# Designing a minibinder for an Enterococcus KTSC domain-containing protein

Target, a KTSC domain-containing protein from Enterococcus: MRMTPVKSSFLSAFGYDRDSKELCVVFPSGAYTHSGVPQNIYEGLSTAQSKDFFYRRHIAQYPIRKEN

Starting minibinder: SGDERAARYLQRALRALRELEEEVERLRRAGDARGIERAVRRFIREQGVDPRDARRFLALARRLIRRRASEEALRRFQTEIWRYIHRRAAELQ

This is the structural model for those sequences.
Amino acid sequence: MRMTPVKSSFLSAFGYDRDSKELCVVFPSGAYTHSGVPQNIYEGLSTAQSKDFFYRRHIAQYPIRKEN
Amino acid sequence: SGDERAARYLQRALRALRELEEEVERLRRAGDARGIERAVRRFIREQGVDPRDARRFLALARRLIRRRASEEALRRFQTEIWRYIHRRAAELQ
């Protein structure tokens, strides 16, 4: 999964796997993966002006696991 | 495991925050200052927020009650609770 860095945000990086529909996000608390994330939601995150707000509003509710 | 606990906490807490944000937005539009304070106190109680952070959240909520509250005040309120949630998730790992 290719990770995209994010500056000036609580979310520091994100990546998406189109085949598995998994979106990985990196926060100070660690990395988390959401399952079942549609590609249009990933694209919305990619273009969002405030990625923290977009994540909280549209992504946080998808099934989640912590990476480690 | 700690990872499982952190993930479950994060999802539950972020859902609670989203619900609080939506409720506070409705109550602000309705001019219901007491409702905003009650909603924030309920969130504090249900999430087990410690007294120090509870005082901080209530202080931020009171700024939202004022008629001249800016979008900056709302963003600060949301961001501080968001920070708290991520701090708590980190503590569970």

All structures and outcomes here were computed, not measured, with each effect judged by comparing predicted interfaces.

## Helix 1 and the target's tyrosines

Trial 1 made the swap L14F, and predicted affinity stayed about level. The binder's Leu14, in helix 1, had rested against target Ala60, and phenylalanine reached target Tyr55 as well. Losses elsewhere, including a hydrogen bond from binder His86 to target Ser29, may have offset this. The starting design remained the incumbent, the best design so far.

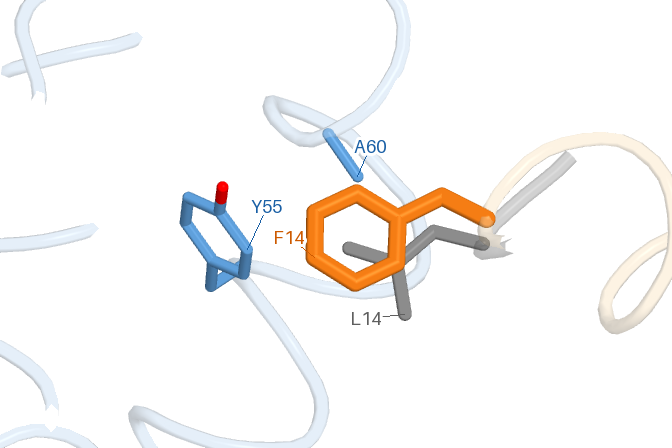
L14F near target Tyr55 and Ala60, with the old side chain gray, the new one orange and target residues blue. Only one of the repeated predictions is pictured each time, with dashes for its possible hydrogen bonds; the text goes by what most predictions agree on, which may be fewer bonds.

Trial 2 combined L10F, L17I and R18A in helix 1, with no clear predicted gain or loss. Binder Phe10 added target Phe27 and Tyr55 to leucine's contact with Tyr32, while Ile17, like Leu17, only grazed target Arg56. Ala18 gave up arginine's hydrogen bond to the backbone of target Arg57. Gains and losses may have cancelled, and the swaps were dropped.

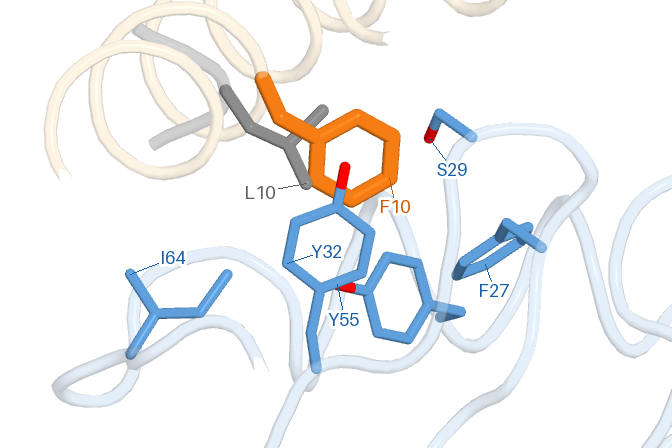
L10F with target Phe27, Tyr32 and Tyr55.

Trial 3 introduced L14Y, E21M and R83Y and was predicted to bind far worse. The model could not place this binder reliably. Besides altering contacts with target Ala60 and Phe10, the swaps removed the charge that let binder Glu21 form a salt bridge with target Arg56. That was a plausible cause, though not isolated here.

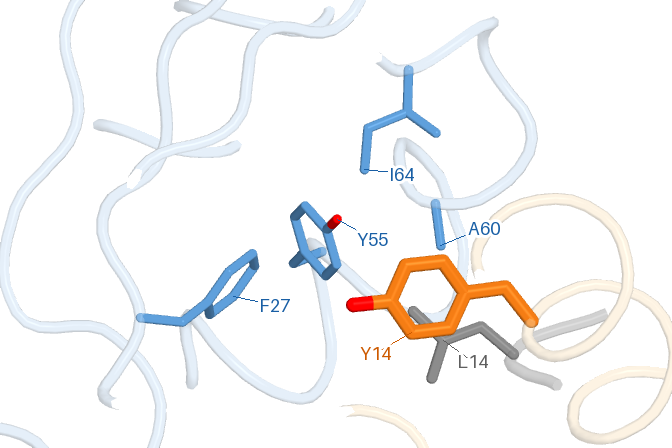
L14Y with target Phe27, Tyr55, Ala60 and Ile64.

## The target's Gln61–Lys66 stretch and aromatic patch

In trial 4, A7S alone brought a large predicted loss. Binder Ala7 had sat against target Arg65, and with serine no dependable complex emerged. A hydroxyl may have been costly to bury there, and serine favors helices less than alanine does, but no contacts were available to check either idea.

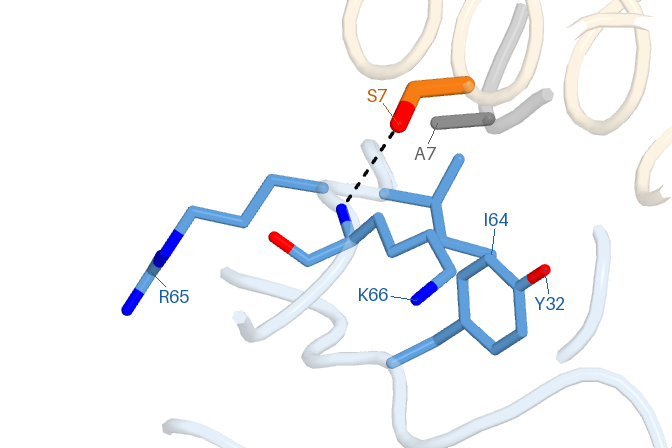
A7S with target Tyr32, Ile64, Arg65 and Lys66.

Trial 5, with R18M, R83A and H86I, was much less likely to bind, by the model. Binder Met18 only brushed target Arg57, while Ala83, in helix 4, still met target Phe10. Binder His86 had touched target Phe10 and Phe27 and hydrogen-bonded to Ser29; isoleucine kept only Phe27. Since Arg18 had been removed without net harm in trial 2, suspicion fell more on helix 4.

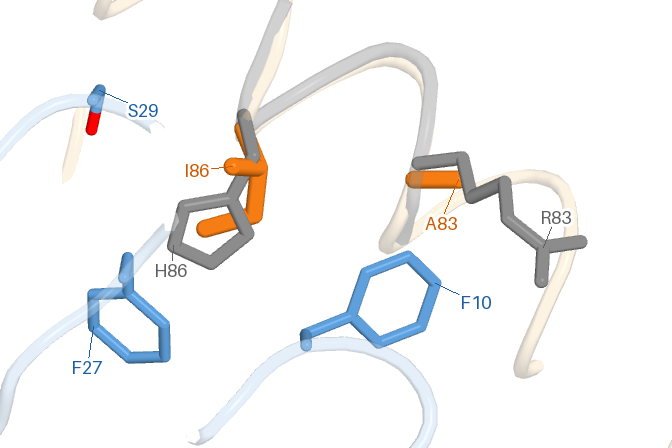
H86I and R83A with target Phe10, Phe27 and Ser29.

Trial 6 tested Q11L, and predicted affinity fell. Binder Gln11 had hydrogen-bonded to the backbone of target Gln61 and Tyr62 and leaned on Ile64. Leucine merely skimmed this stretch. Exposed backbone offers polar groups, which an amide can pair with and a hydrocarbon cannot, probably explaining the loss.

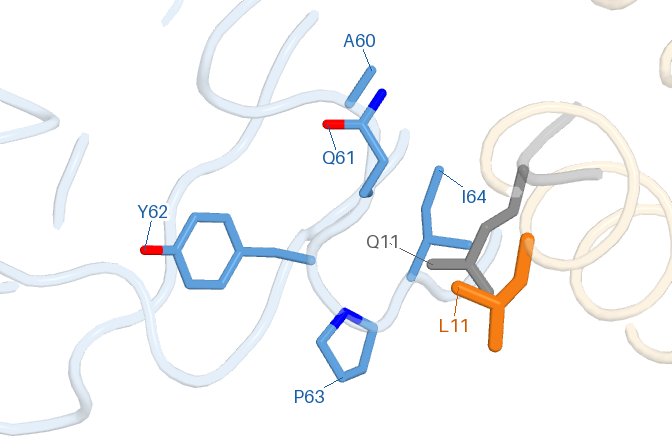
Q11L beside the target stretch from Ala60 to Ile64.

## Target Arg56 and its neighbors

Trial 7 reversed a charge with E21K and was predicted to bind far worse. Binder Glu21 had formed a salt bridge with target Arg56, and the lysine variant had no trustworthy placement. Replacing attraction with repulsion was the likely cause.

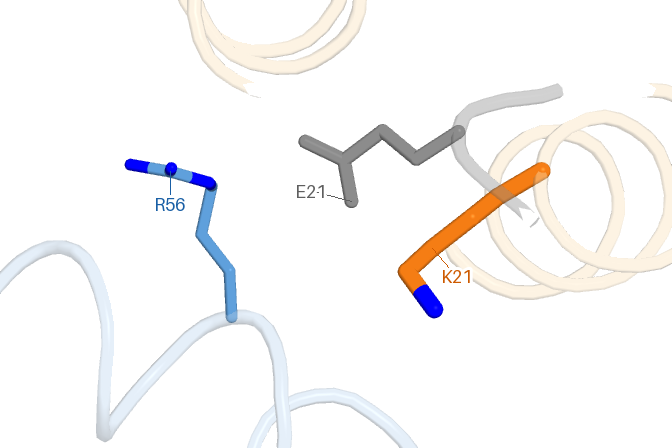
E21K beside target Arg56.

Trial 8 joined R75E, W82F and Q93L for a predicted gain, and became the incumbent. Binder position 75 made no steady target contact before or after. Phe82, in helix 4, kept tryptophan's contacts with target Phe10, Phe27, Tyr55 and Arg56, so a smaller ring evidently sufficed. Terminal Leu93 stayed against target Lys66 but lost glutamine's hydrogen bonds. Elsewhere, binder Gln78 gained a hydrogen bond to target Arg56, while binder Gln11 lost its bonds to the target backbone. No single swap could be credited.

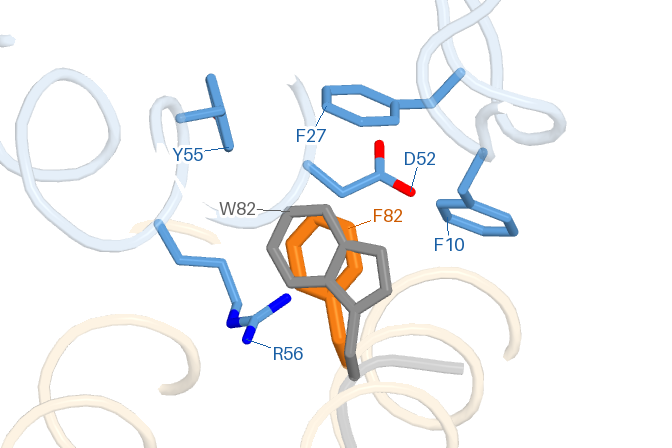
W82F among target Phe10, Phe27, Asp52, Tyr55 and Arg56.

## The site beside target Ile64 and Arg65

With A7I, trial 9 was predicted to bind worse than the new incumbent. Binder Ala7 had touched target Ile64 and Arg65, and isoleucine added Tyr32 and Lys66. Wider contact did not mean a better fit. Together with the serine result, this suggested a site suited to a small, nonpolar, helix-favoring residue.

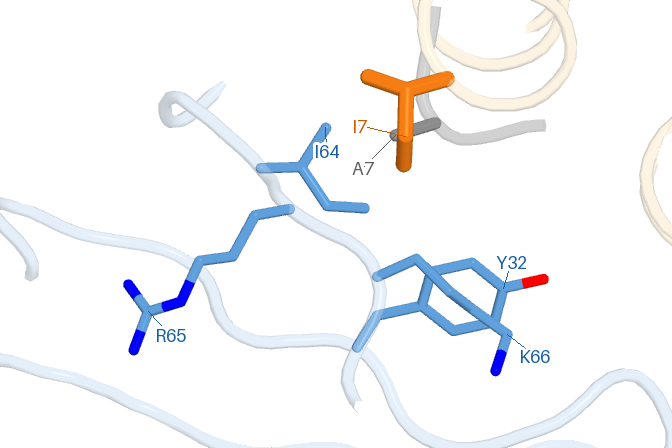
A7I with target Tyr32, Ile64, Arg65 and Lys66.

Predicted affinity fell steeply in trial 10, which carried A7W, R83I and H86V and yielded no reliable complex. Tryptophan may have crowded the space by target Ile64 and Arg65. However, binder Arg83 and His86, both contacts of target Phe10, changed too, so the blame could not be divided.

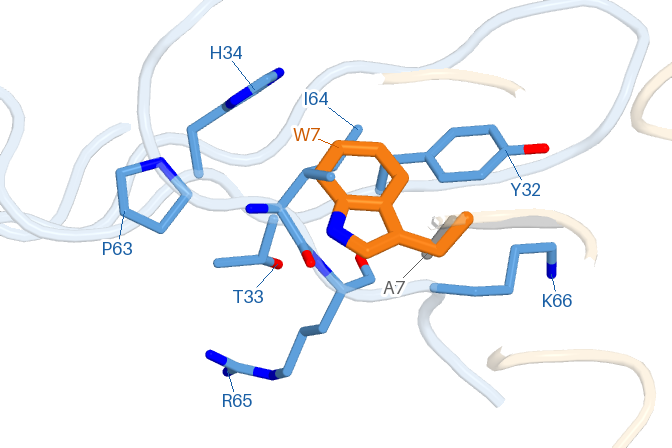
A7W, laid onto the earlier design's pose, with target Tyr32, Ile64, Arg65 and Lys66.

## Helix 4 and the target's Arg56–Tyr62 stretch

Trial 11 paired Q78G with A90V, was predicted to bind better, and took over as incumbent. Glycine gave up binder Gln78's hydrogen bond to target Arg56, while Val90 met target Ser29 as alanine had. In helix 1, binder Gln11 regained its hydrogen bonds to the backbone of target Gln61 and Tyr62. The binder may have settled differently, but neither swap was tested alone.

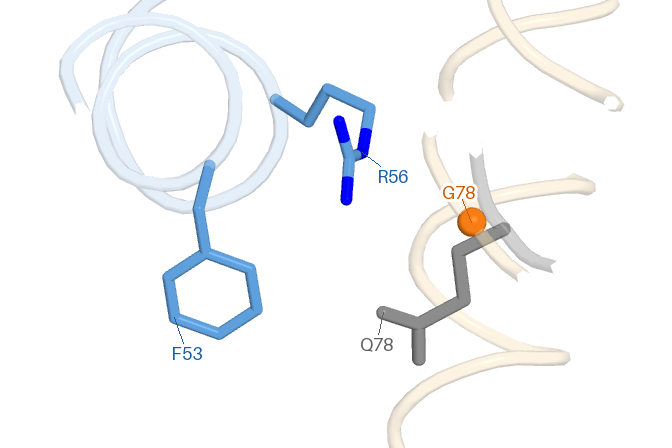
Q78G near target Phe53 and Arg56.

Trial 12 made L17F, E25K and F82L, and the predicted loss was large, with no credible docking. Binder Leu17 had only grazed target Arg56, but Glu25 had formed a salt bridge with target Arg57, and Phe82 had nestled among target Phe10, Phe27, Asp52, Tyr55 and Arg56. Either the charge reversal or the missing ring could have mattered.

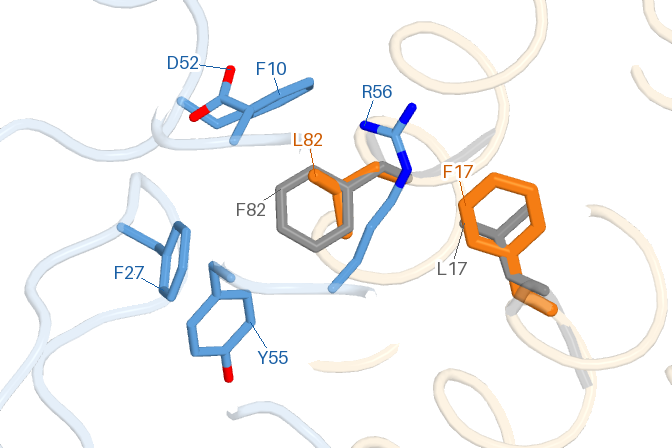
F82L and L17F with target Phe10, Phe27, Asp52, Tyr55 and Arg56.

Q11I, in trial 13, left the design far less likely to bind, by the model. Isoleucine preserved binder Gln11's contact with target Ile64 but none of its hydrogen bonds to Gln61 and Tyr62. As with leucine, nonpolar contact seemed a poor substitute for an amide.

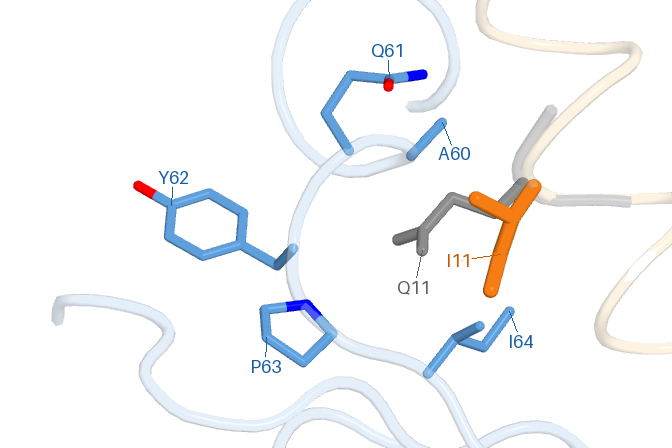
Q11I with target Gln61, Tyr62 and Ile64.

Trial 14 tried E22R, and predicted affinity hardly moved, so the incumbent stayed. Binder Glu22 had formed a salt bridge with target Arg57, which the new arginine scarcely reached. This bridge appeared dispensable, unlike that of binder Glu21, perhaps because binder Glu25 also paired with that arginine in the incumbent.

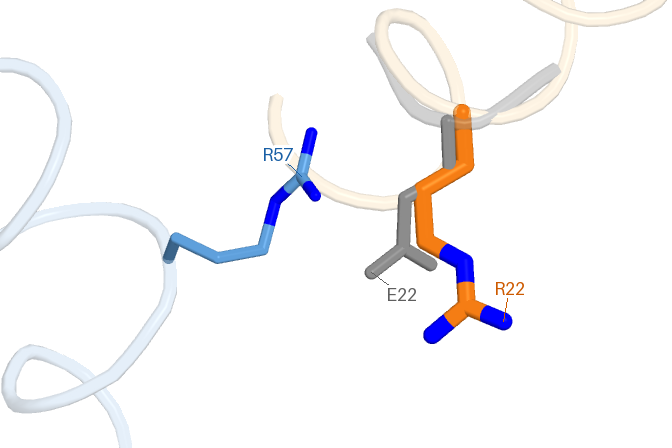
E22R beside target Arg57.

Trial 15 combined R15Y and E21L and was predicted to bind much worse. Binder Arg15 had hydrogen-bonded to target Gln61, whereas tyrosine found no steady partner. Leu21 could not replace the salt bridge to target Arg56, and binder Gln11 lost its hydrogen bonds too. The result fitted a need for an acid at position 21, without isolating it.

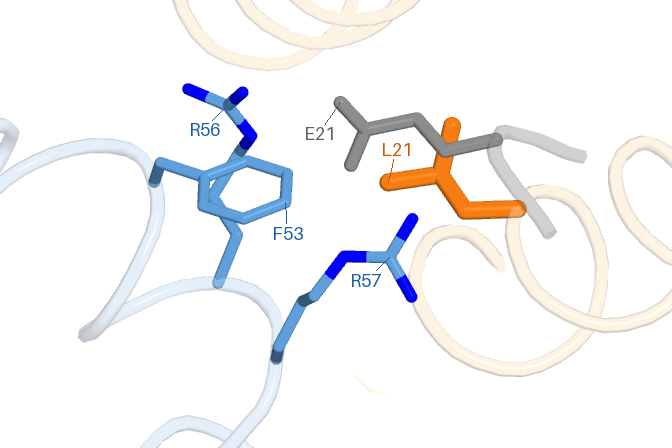
E21L with target Phe53, Arg56 and Arg57.

In trial 16, T79S raised predicted affinity and gave a new incumbent. The swap removed a methyl group from helix 4, yet threonine and serine alike made only glancing contact with target Arg56. The contacts did not explain the gain.

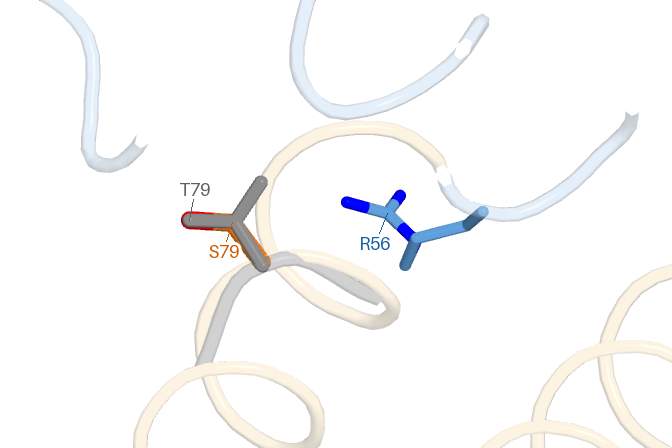
T79S near target Arg56.

## Around target Tyr55

Trial 17, L14Q, gave a predicted loss. Glutamine kept binder Leu14's contact with target Ala60 and added packing and a hydrogen bond with Tyr55, but neighboring binder Gln11 and Arg15 lost some of their hold on target Gln61 and Tyr62. Since phenylalanine had been tolerated, this position seemed to prefer a nonpolar side chain.

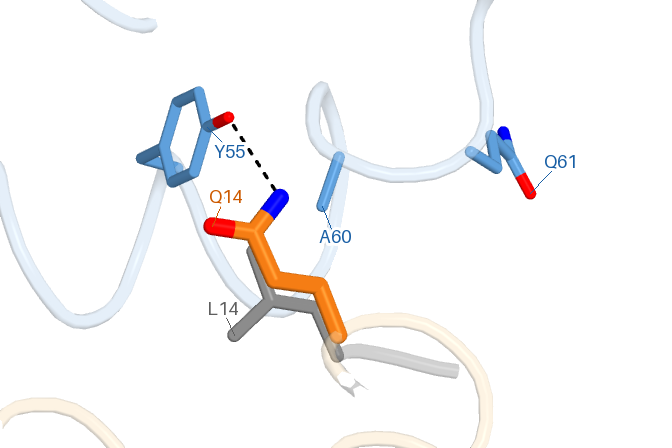
L14Q with target Tyr55, Ala60 and Gln61.

Trial 18 brought together A69E, G78F and F82I, and predicted affinity dropped sharply. Binder position 69, in a loop, stayed clear of the target, and Phe78 only brushed target Arg56. Binder Ile82 kept target Phe10 and Arg56 but lost Phe27, Asp52 and Tyr55. A branched side chain probably covered this patch less well than a ring, though the other swaps may have contributed.

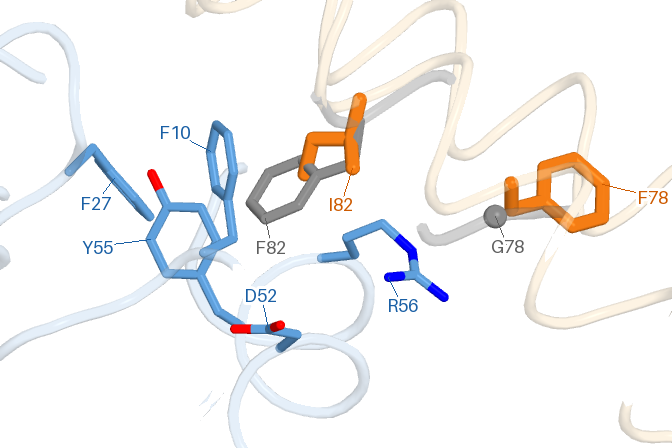
F82I and G78F with target Phe10, Phe27, Asp52, Tyr55 and Arg56.

Trial 19, with F82D and R83H, was predicted to bind worse. Binder His83 touched target Phe10 as arginine had. Binder Asp82 also met that ring, but lost target Phe27 and Tyr55 and placed its charge near target Asp52. Its new salt bridge with target Arg56 may have softened the loss compared with the leucine and isoleucine variants, although their accompanying swaps differed.

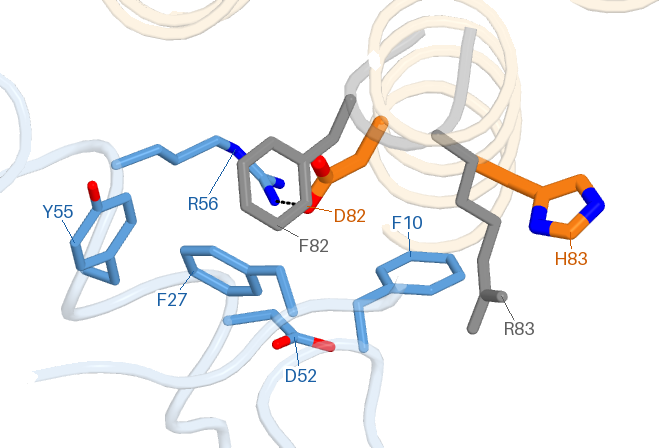
F82D and R83H with target Phe10, Phe27, Asp52, Tyr55 and Arg56.

## What the predictions favored

The best design came from trial 16 and carried R75E, Q78G, T79S, W82F, A90V and Q93L. It had a confidently modelled interface and was predicted to bind far better than the start.

Final minibinder: SGDERAARYLQRALRALRELEEEVERLRRAGDARGIERAVRRFIREQGVDPRDARRFLALARRLIRRRASEEALERFGSEIFRYIHRRAVELL

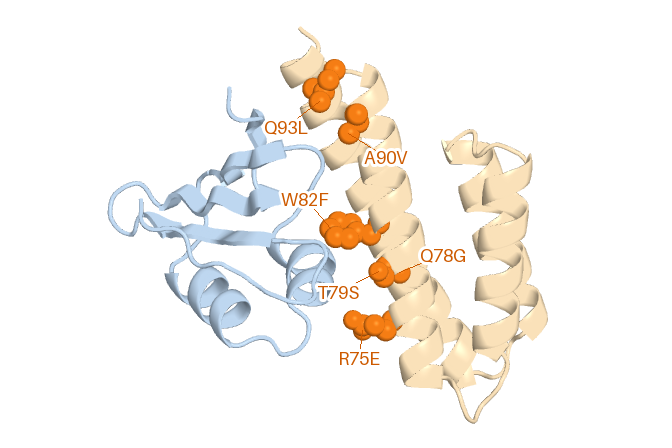
The final complex, with the target pale blue, the binder pale orange and side chains that differ from the start as orange spheres.

In binder helix 1, the predictions favored keeping the starting side chains: small Ala7 against target Arg65, the amide of Gln11 at the backbone of target Gln61 and Tyr62, a nonpolar residue at 14 beside target Ala60, and acidic Glu21 opposite target Arg56. Binder Asp3, Arg15 and Glu25 supplied further polar contacts with target Lys66, Gln61 and Arg57, respectively, but were never changed alone.

In binder helix 4, they favored an aromatic ring at 82 among target Phe10, Phe27 and Tyr55, with Arg83 against target Phe10 and His86 hydrogen-bonded to target Ser29. The best design also had small residues at 78 and 79 and nonpolar ones at 90 and 93. Of these preferences, only serine at 79 was isolated.

The changes to avoid, by the model, were serine or added bulk at binder position 7, leucine or isoleucine at 11, glutamine at 14, loss of the acid at 21 and, less certainly, loss of the ring at 82.